Nanobody design against a DUF4242 domain-containing protein

The target is a DUF4242 domain-containing protein from Polyangiales.

Target sequence: MARIVVDQHFQRPLTEDDYTRTARRLDVRLDEHGAAWRRSYLSQDRFRMTCEFEARDVDAVRDAYLEADVPFDAIWGADVSAVEDYPELLEKLNEVEGELEEASAPRRTRRRSRSHQEARH

Starting nanobody, numbered sequentially along its chain: EVQLVESGGGLVQPGGSLRLSCTASGMIFRFNAMGWYRQAPGNQRELAATIGPFGFTKYADSVKGRFTISRDKNTVYLQMNSLKPEDTAVYYCHLKLYGRGGDDPDYWGQGTQVTVSS

All the structures and binding effects described here come from computation rather than measurement.

Round one makes two replacements in the nanobody, F56L in CDR2 and Y98K in CDR3, and is predicted to diminish binding sharply. In the starting design, Phe56 rests against the target's Leu14, Thr15, Glu16 and Arg46, while Tyr98 lies on the target's helix at Thr20 and Arg24. Leucine offers less flat surface than phenylalanine, and lysine brings a positive charge toward Arg24. Either could hurt, but the variant cannot be placed reliably on the target. The starting design remains the current lead.

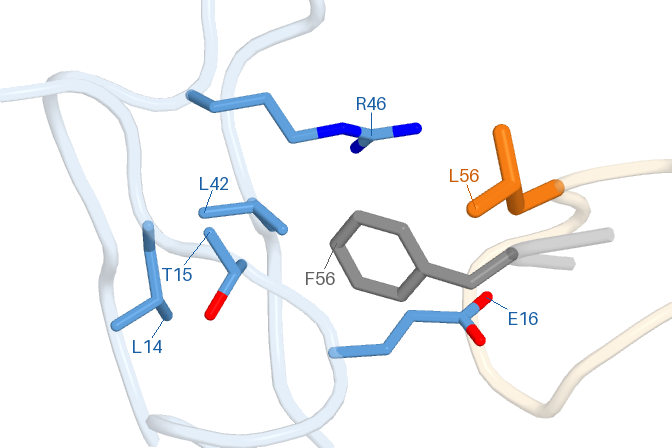
F56L is shown with Leu14, Thr15, Glu16, Leu42 and Arg46, with the old side chain gray, the new one orange and the target's residues blue. Here and below, any dashes link polar atoms that lie close in one sampled model; the text counts only contacts that most of the models share.

Round two combines F31R in CDR1 with F54L in CDR2. The pair is predicted to be tolerated, with no real gain. The binder's Phe31 lies against target Ala23 and Asp27, and arginine there adds a salt bridge to Asp27 and a hydrogen bond to Tyr19. The binder's Phe54 covers a largely hydrophobic patch of Tyr19, Ser40, Leu42 and Met49, whereas leucine leaves Ser40 and Met49 for Leu14 and Glu16. As the binder moves, its CDR2 backbone hydrogen bonds to Glu16, but its Arg100 loses a salt bridge to Asp27. Gains and losses seem to cancel, and the current lead stays.

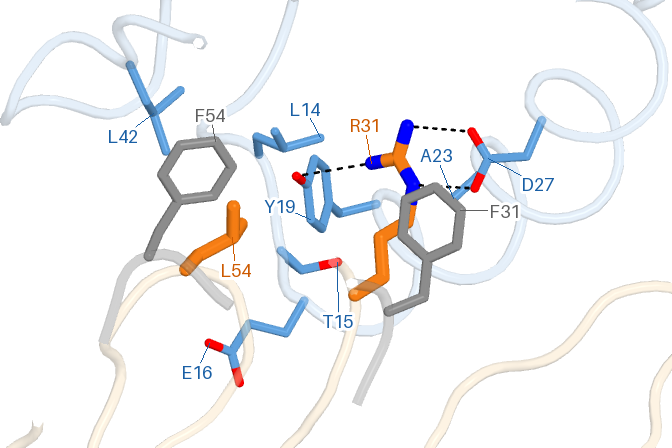
F54L and F31R appear with target Leu14, Glu16, Tyr19, Ala23, Asp27 and Leu42.

In round three, G99E and R100W, both in CDR3, are predicted to destabilize the complex severely. The backbone of the binder's Gly99 hydrogen bonds to target Arg24, and Arg100 pairs with the target's Asp27 and Asp31. The replacements remove a positive charge and add a negative one near those acids, a plausible cause, although no dependable bound structure emerges to confirm it. Neither is kept.

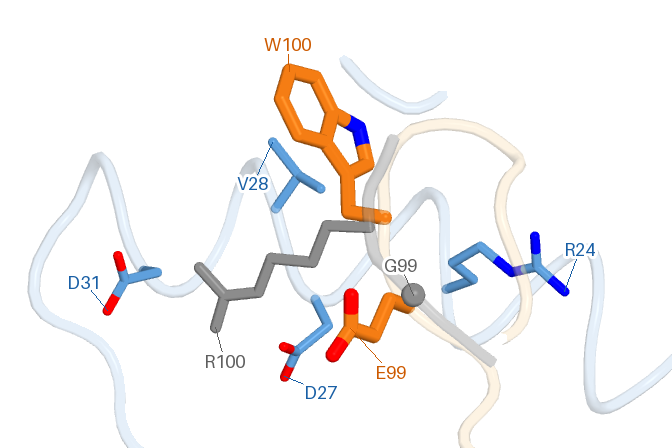
R100W and G99E are overlaid on the earlier pose, beside target Arg24, Asp27, Val28 and Asp31.

Round four tries F31Y and F54G, which together are predicted to be damaging. Tyrosine adds only a hydroxyl to the ring near target Ala23 and Asp27, but glycine strips away the whole side chain covering target Leu42 and Met49. That lost burial is the likelier culprit, though the variant's position is uncertain. The starting design still leads.

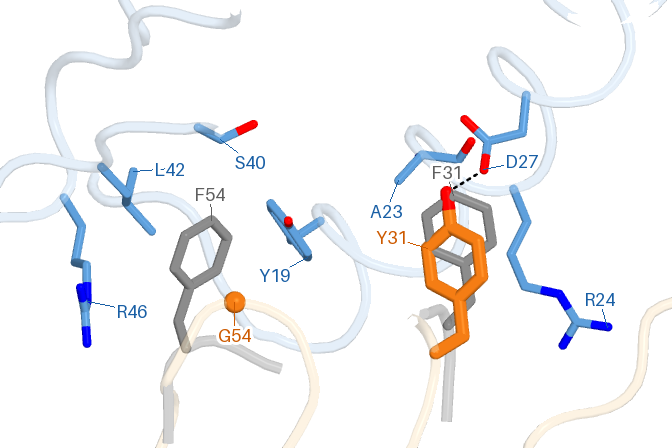
F31Y and F54G are drawn with target Tyr19, Ala23, Asp27, Ser40 and Leu42.

Round five makes a single replacement in CDR2, G52S, and it is predicted to boost binding. Glycine and serine alike only graze target Glu16, and the binder shifts so that its Pro53 leaves Glu16 and Tyr19. These contacts do not explain the gain. Serine may restrict a flexible loop while placing a small hydrogen bond donor near an acid. This design becomes the current lead.

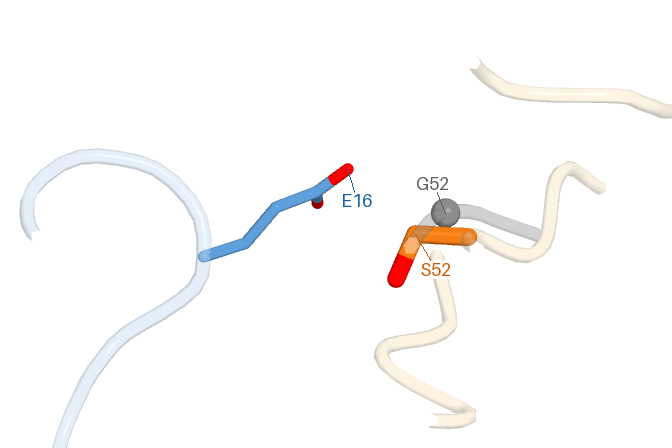
G52S is shown beside target Glu16.

Round six brings I28Q in CDR1 and P53H in CDR2, and the prediction is diminished binding. Neither residue at binder position 28 holds a lasting contact. Histidine, unlike the current lead's proline, lies against target Tyr19 and hydrogen bonds to it, and the binder repositions. An added contact is therefore no guarantee of improvement; losing proline's rigidity may cost more. Both replacements are dropped.

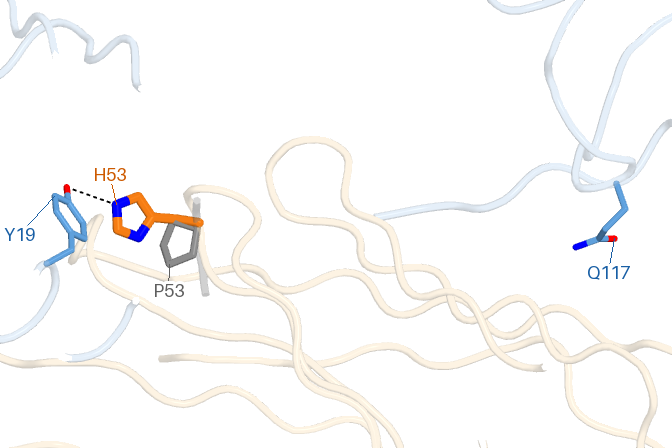
P53H appears with target Tyr19 and Gln117.

With F54K and F56V, round seven is predicted to destabilize the complex greatly. In the current lead, these two CDR2 rings cover adjoining target surfaces and both touch Leu42. Lysine would put a charge on a hydrophobic patch, and valine probably cannot span Leu14 to Arg46. No trustworthy binding arrangement is found, and the rings stay.

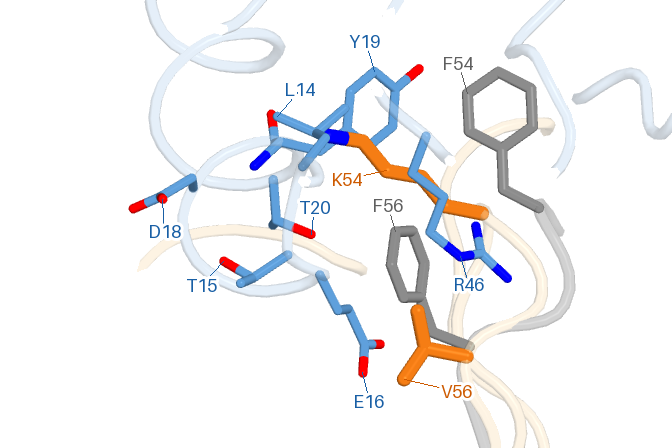
F54K and F56V are superimposed on the earlier pose, near target Leu14, Glu16, Tyr19 and Arg46.

Round eight pairs F31R with P105T in CDR3, a combination predicted to be damaging. The binder's Phe31 now touches target Tyr19 as well as Ala23 and Asp27. Arginine again bonds to Tyr19 and Asp27, and also reaches Trp37. Meanwhile the binder's Arg30 loses its own hold on Asp27 and Trp37, which suggests that the neighboring arginines compete. Position 105 stays clear of the target but could affect loop shape. The current lead is unchanged.

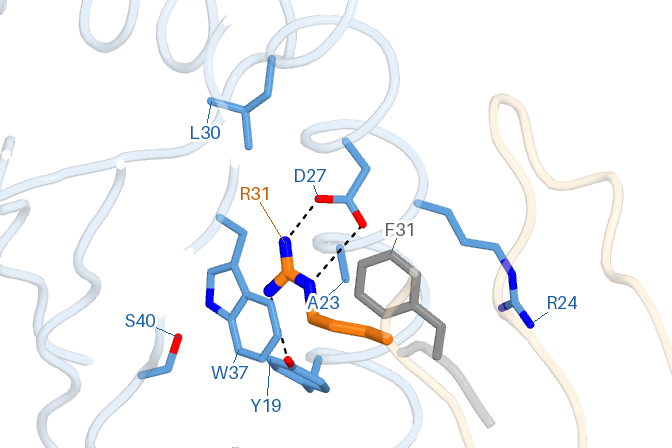
F31R is shown with target Tyr19, Ala23, Asp27 and Trp37.

In round nine, F31W and F54L are predicted to diminish binding drastically. The variant settles into no convincing position. Leucine at binder position 54 is tolerated alongside arginine in round two, so suspicion falls on the tryptophan, which may be too bulky against the target helix at Ala23. The partners and background differ, however, so this is only an inference. The pair is set aside.

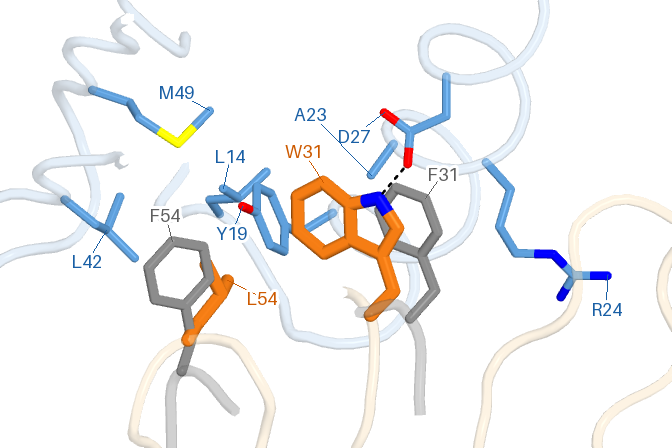
F54L and F31W are drawn with target Tyr19, Ala23, Asp27, Leu42 and Met49.

Round ten tests R30K in CDR1 with F56L, and the result is predicted to be highly damaging. The binder's Arg30 hydrogen bonds to target Tyr19, pairs with Asp27 and lies against Trp37. Lysine keeps the charge but lacks the flat guanidinium group that can do all this at once, and leucine again removes the ring beside target Leu14. Without a reliable bound structure we cannot divide the blame. The current lead stands.

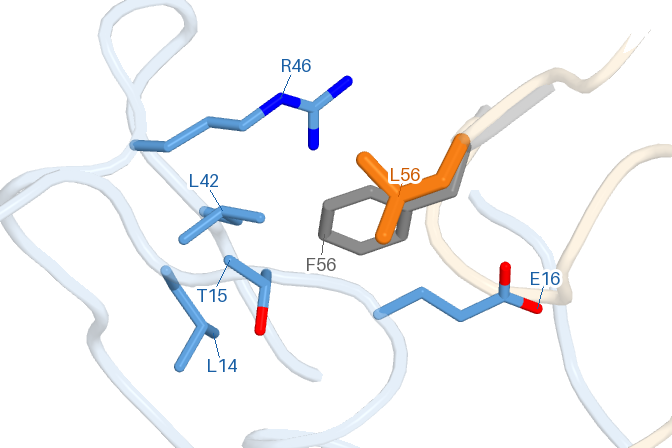
F56L is laid over the earlier pose, among target Leu14, Thr15, Glu16, Leu42 and Arg46.

Round eleven introduces F29I in CDR1 and P53G in CDR2, which are predicted to destabilize the complex. Neither position keeps a regular contact, before or after. The binder shifts, its Ser52 gaining a hydrogen bond to target Glu16 and its Phe56 leaving Leu42. Glycine may make CDR2 too flexible, but the contacts settle little. Neither replacement goes forward.

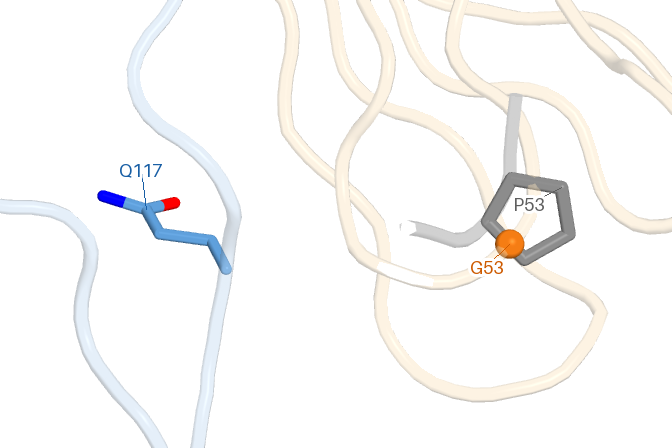
P53G appears with target Gln117.

For round twelve, the replacements are R30F and P53T, and they are predicted to diminish binding. Phenylalanine at binder position 30 still meets target Trp37 but cannot supply arginine's bonds to Tyr19 and Asp27. Threonine only brushes Tyr19, and as the binder moves, its Phe31, Tyr98 and Arg100 lose packing along the target helix. Hydrophobic contact with Trp37 alone seems insufficient, and we keep the current lead.

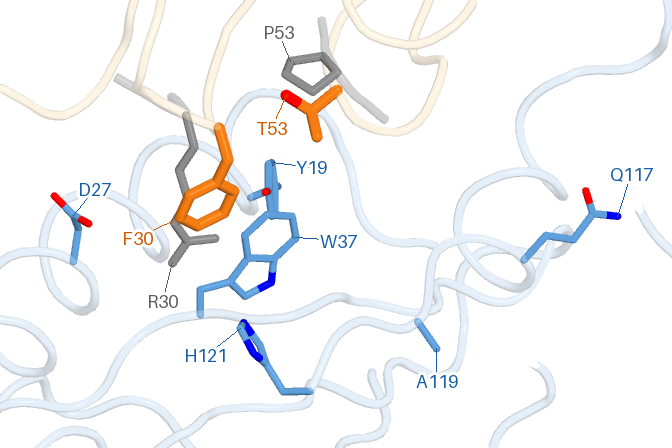
R30F and P53T are shown with target residues including Tyr19, Asp27 and Trp37.

Round thirteen joins A33H in CDR1 to F56K. A large destabilization of the complex is predicted, and the binder's placement becomes uncertain. Histidine may crowd a spot where the binder's Ala33 just reaches target Glu16. Lysine trades the ring at position 56 for a positive charge, which could suit Glu16 but also approaches target Arg46. Both are discarded.

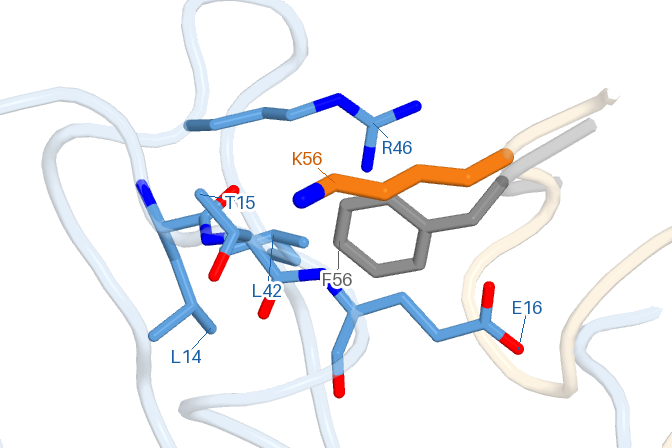
F56K is overlaid on the earlier pose, with target Leu14, Thr15, Glu16, Leu42 and Arg46.

Round fourteen makes A33S and G55N, in CDR1 and CDR2, and is predicted to stabilize the complex. Serine gives up alanine's faint contact with target Glu16, and asparagine, like glycine, only skims target Arg46. The binder shifts, its Ser52 hydrogen bonds to Glu16, and its Phe56 leaves Leu42. The same exchange accompanies a loss in round eleven, so it cannot be the whole explanation. The benefit may lie in loop shape, and both replacements enter the current lead.

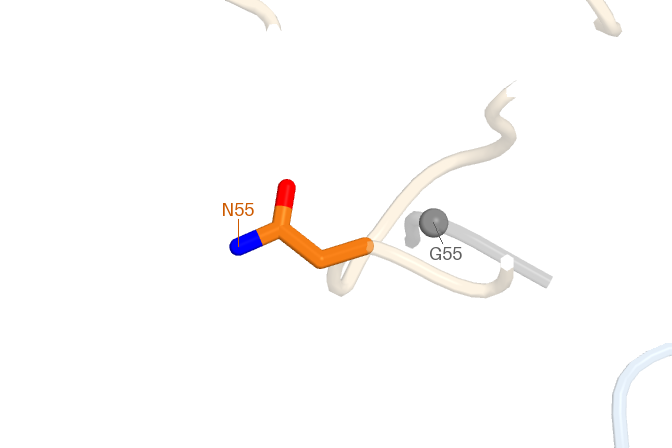
G55N is shown with no target residue near enough to draw.

In round fifteen come F29G and F31M, both in CDR1, and they are predicted to be advantageous. Binder position 29 stays out of steady contact. Phe31 spreads over target Tyr19, Ala23, Arg24 and Asp27, whereas methionine lies along Thr20, Ala23 and Arg24. The binder's Pro53 returns to Tyr19, though Tyr98 and Arg100 give up some packing. A flexible hydrophobic chain may follow the helix better than a ring, but the glycine could also contribute. This variant takes over as the current lead.

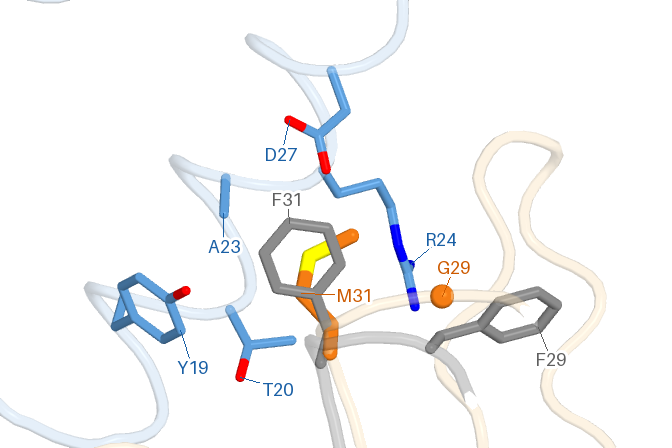
F31M and F29G are drawn with target Tyr19, Thr20, Ala23, Arg24 and Asp27.

Round sixteen changes CDR3 with K96L and G99S, and binding is predicted to diminish greatly. Position 96 has no lasting contact either way, and serine preserves the backbone hydrogen bond to target Arg24. Yet the binder moves, and its Arg30 loses Tyr19, Asp27 and Trp37, while Met31 and Arg100 pick up contacts with those target residues. A change in CDR3 shape apparently dislodges CDR1. The current lead is retained.

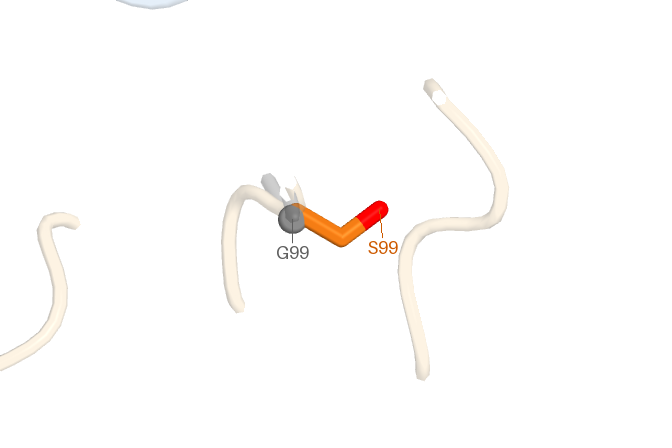
G99S appears without target residues, as none lies close enough.

Round seventeen combines P53F with G99S and is predicted to be severely damaging. Phenylalanine extends proline's contact with target Tyr19 to Trp37, but serine this time loses the backbone bond to target Arg24. The binder's Arg30 no longer bonds to Tyr19, and Met31 leaves Thr20 and Ala23. The new ring may intrude on CDR1, and the CDR3 loop may need glycine's freedom. Neither replacement is adopted.

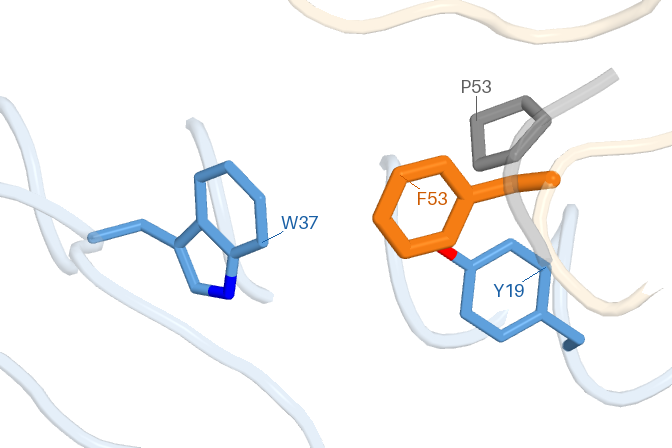
P53F is shown with target Tyr19 and Trp37.

R30L and S52T make up round eighteen, which is predicted to destabilize the complex. Leucine keeps only Arg30's contact with target Trp37, and threonine touches target Glu16 without serine's hydrogen bond. New contacts from the binder's Asn55, Phe56 and Arg100 apparently fail to offset these lost polar bonds. The current lead holds.

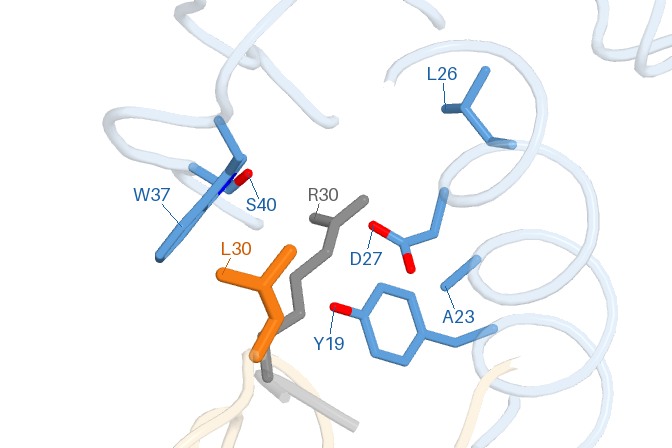
R30L appears among target Tyr19, Ala23, Asp27 and Trp37.

Round nineteen applies R30Y and M31R, and the pair is predicted to diminish binding. Tyrosine meets target Trp37 and hydrogen bonds to Asp27, while the new arginine leaves methionine's contacts with Thr20 and Arg24 and takes over the bond to Tyr19 and the salt bridge. The binder's Tyr98 gains a bond to Glu16, but Gly99 loses its bond to Arg24 and Arg100 leaves Val28. Moving the arginine one place along seems to unsettle CDR3, and the pair is not kept.

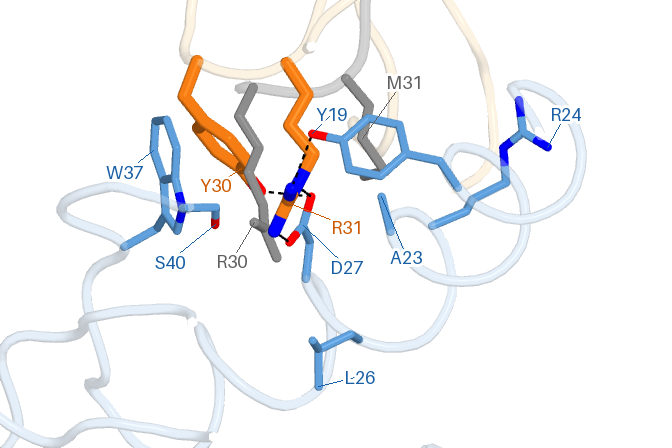
M31R and R30Y are drawn with target Tyr19, Ala23, Arg24, Asp27 and Trp37.

The best design overall is the one from round fifteen, carrying F29G, F31M, A33S, G52S and G55N. It has a confidently modelled interface and is predicted to bind far better than the starting nanobody.

Its sequence: EVQLVESGGGLVQPGGSLRLSCTASGMIGRMNSMGWYRQAPGNQRELAATISPFNFTKYADSVKGRFTISRDKNTVYLQMNSLKPEDTAVYYCHLKLYGRGGDDPDYWGQGTQVTVSS

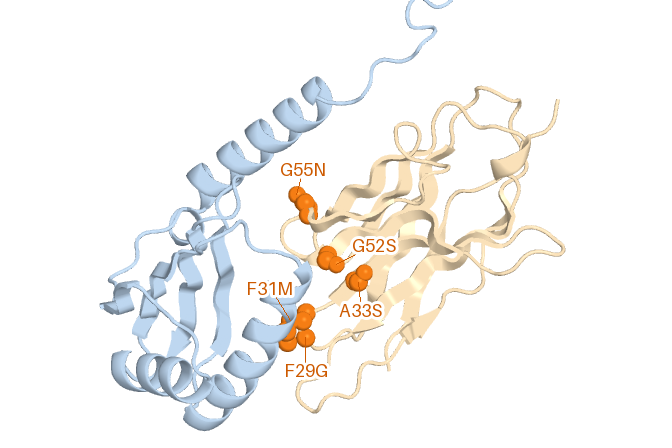
The whole final complex shows the target in pale blue and the binder in pale orange, with orange spheres for side chains that differ from the start.

So what does this target want? The predictions favor hydrophobic cover from CDR2, with the binder's Phe54 over target Tyr19, Leu42 and Met49, and Phe56 beside Leu14 and Arg46. They favor arginine at binder position 30, where it engages Tyr19, Asp27 and Trp37 together, followed by a flexible hydrophobic methionine against the helix. A small serine at binder position 52, the only replacement tested alone, suits target Glu16. In CDR3, they favor keeping Tyr98 on target Thr20, Gly99 and Asp104 bonded to target Arg24, and Arg100 by target Asp27 and Asp31.

Although the evidence comes from paired replacements, the predictions argue against removing the ring at binder position 56, putting glycine or lysine at 54, adding bulk at 31 or 33, and replacing Arg30, Pro53 or Gly99. Overall, they favor modest changes that leave the main anchors seated over new contacts made at those anchors' expense.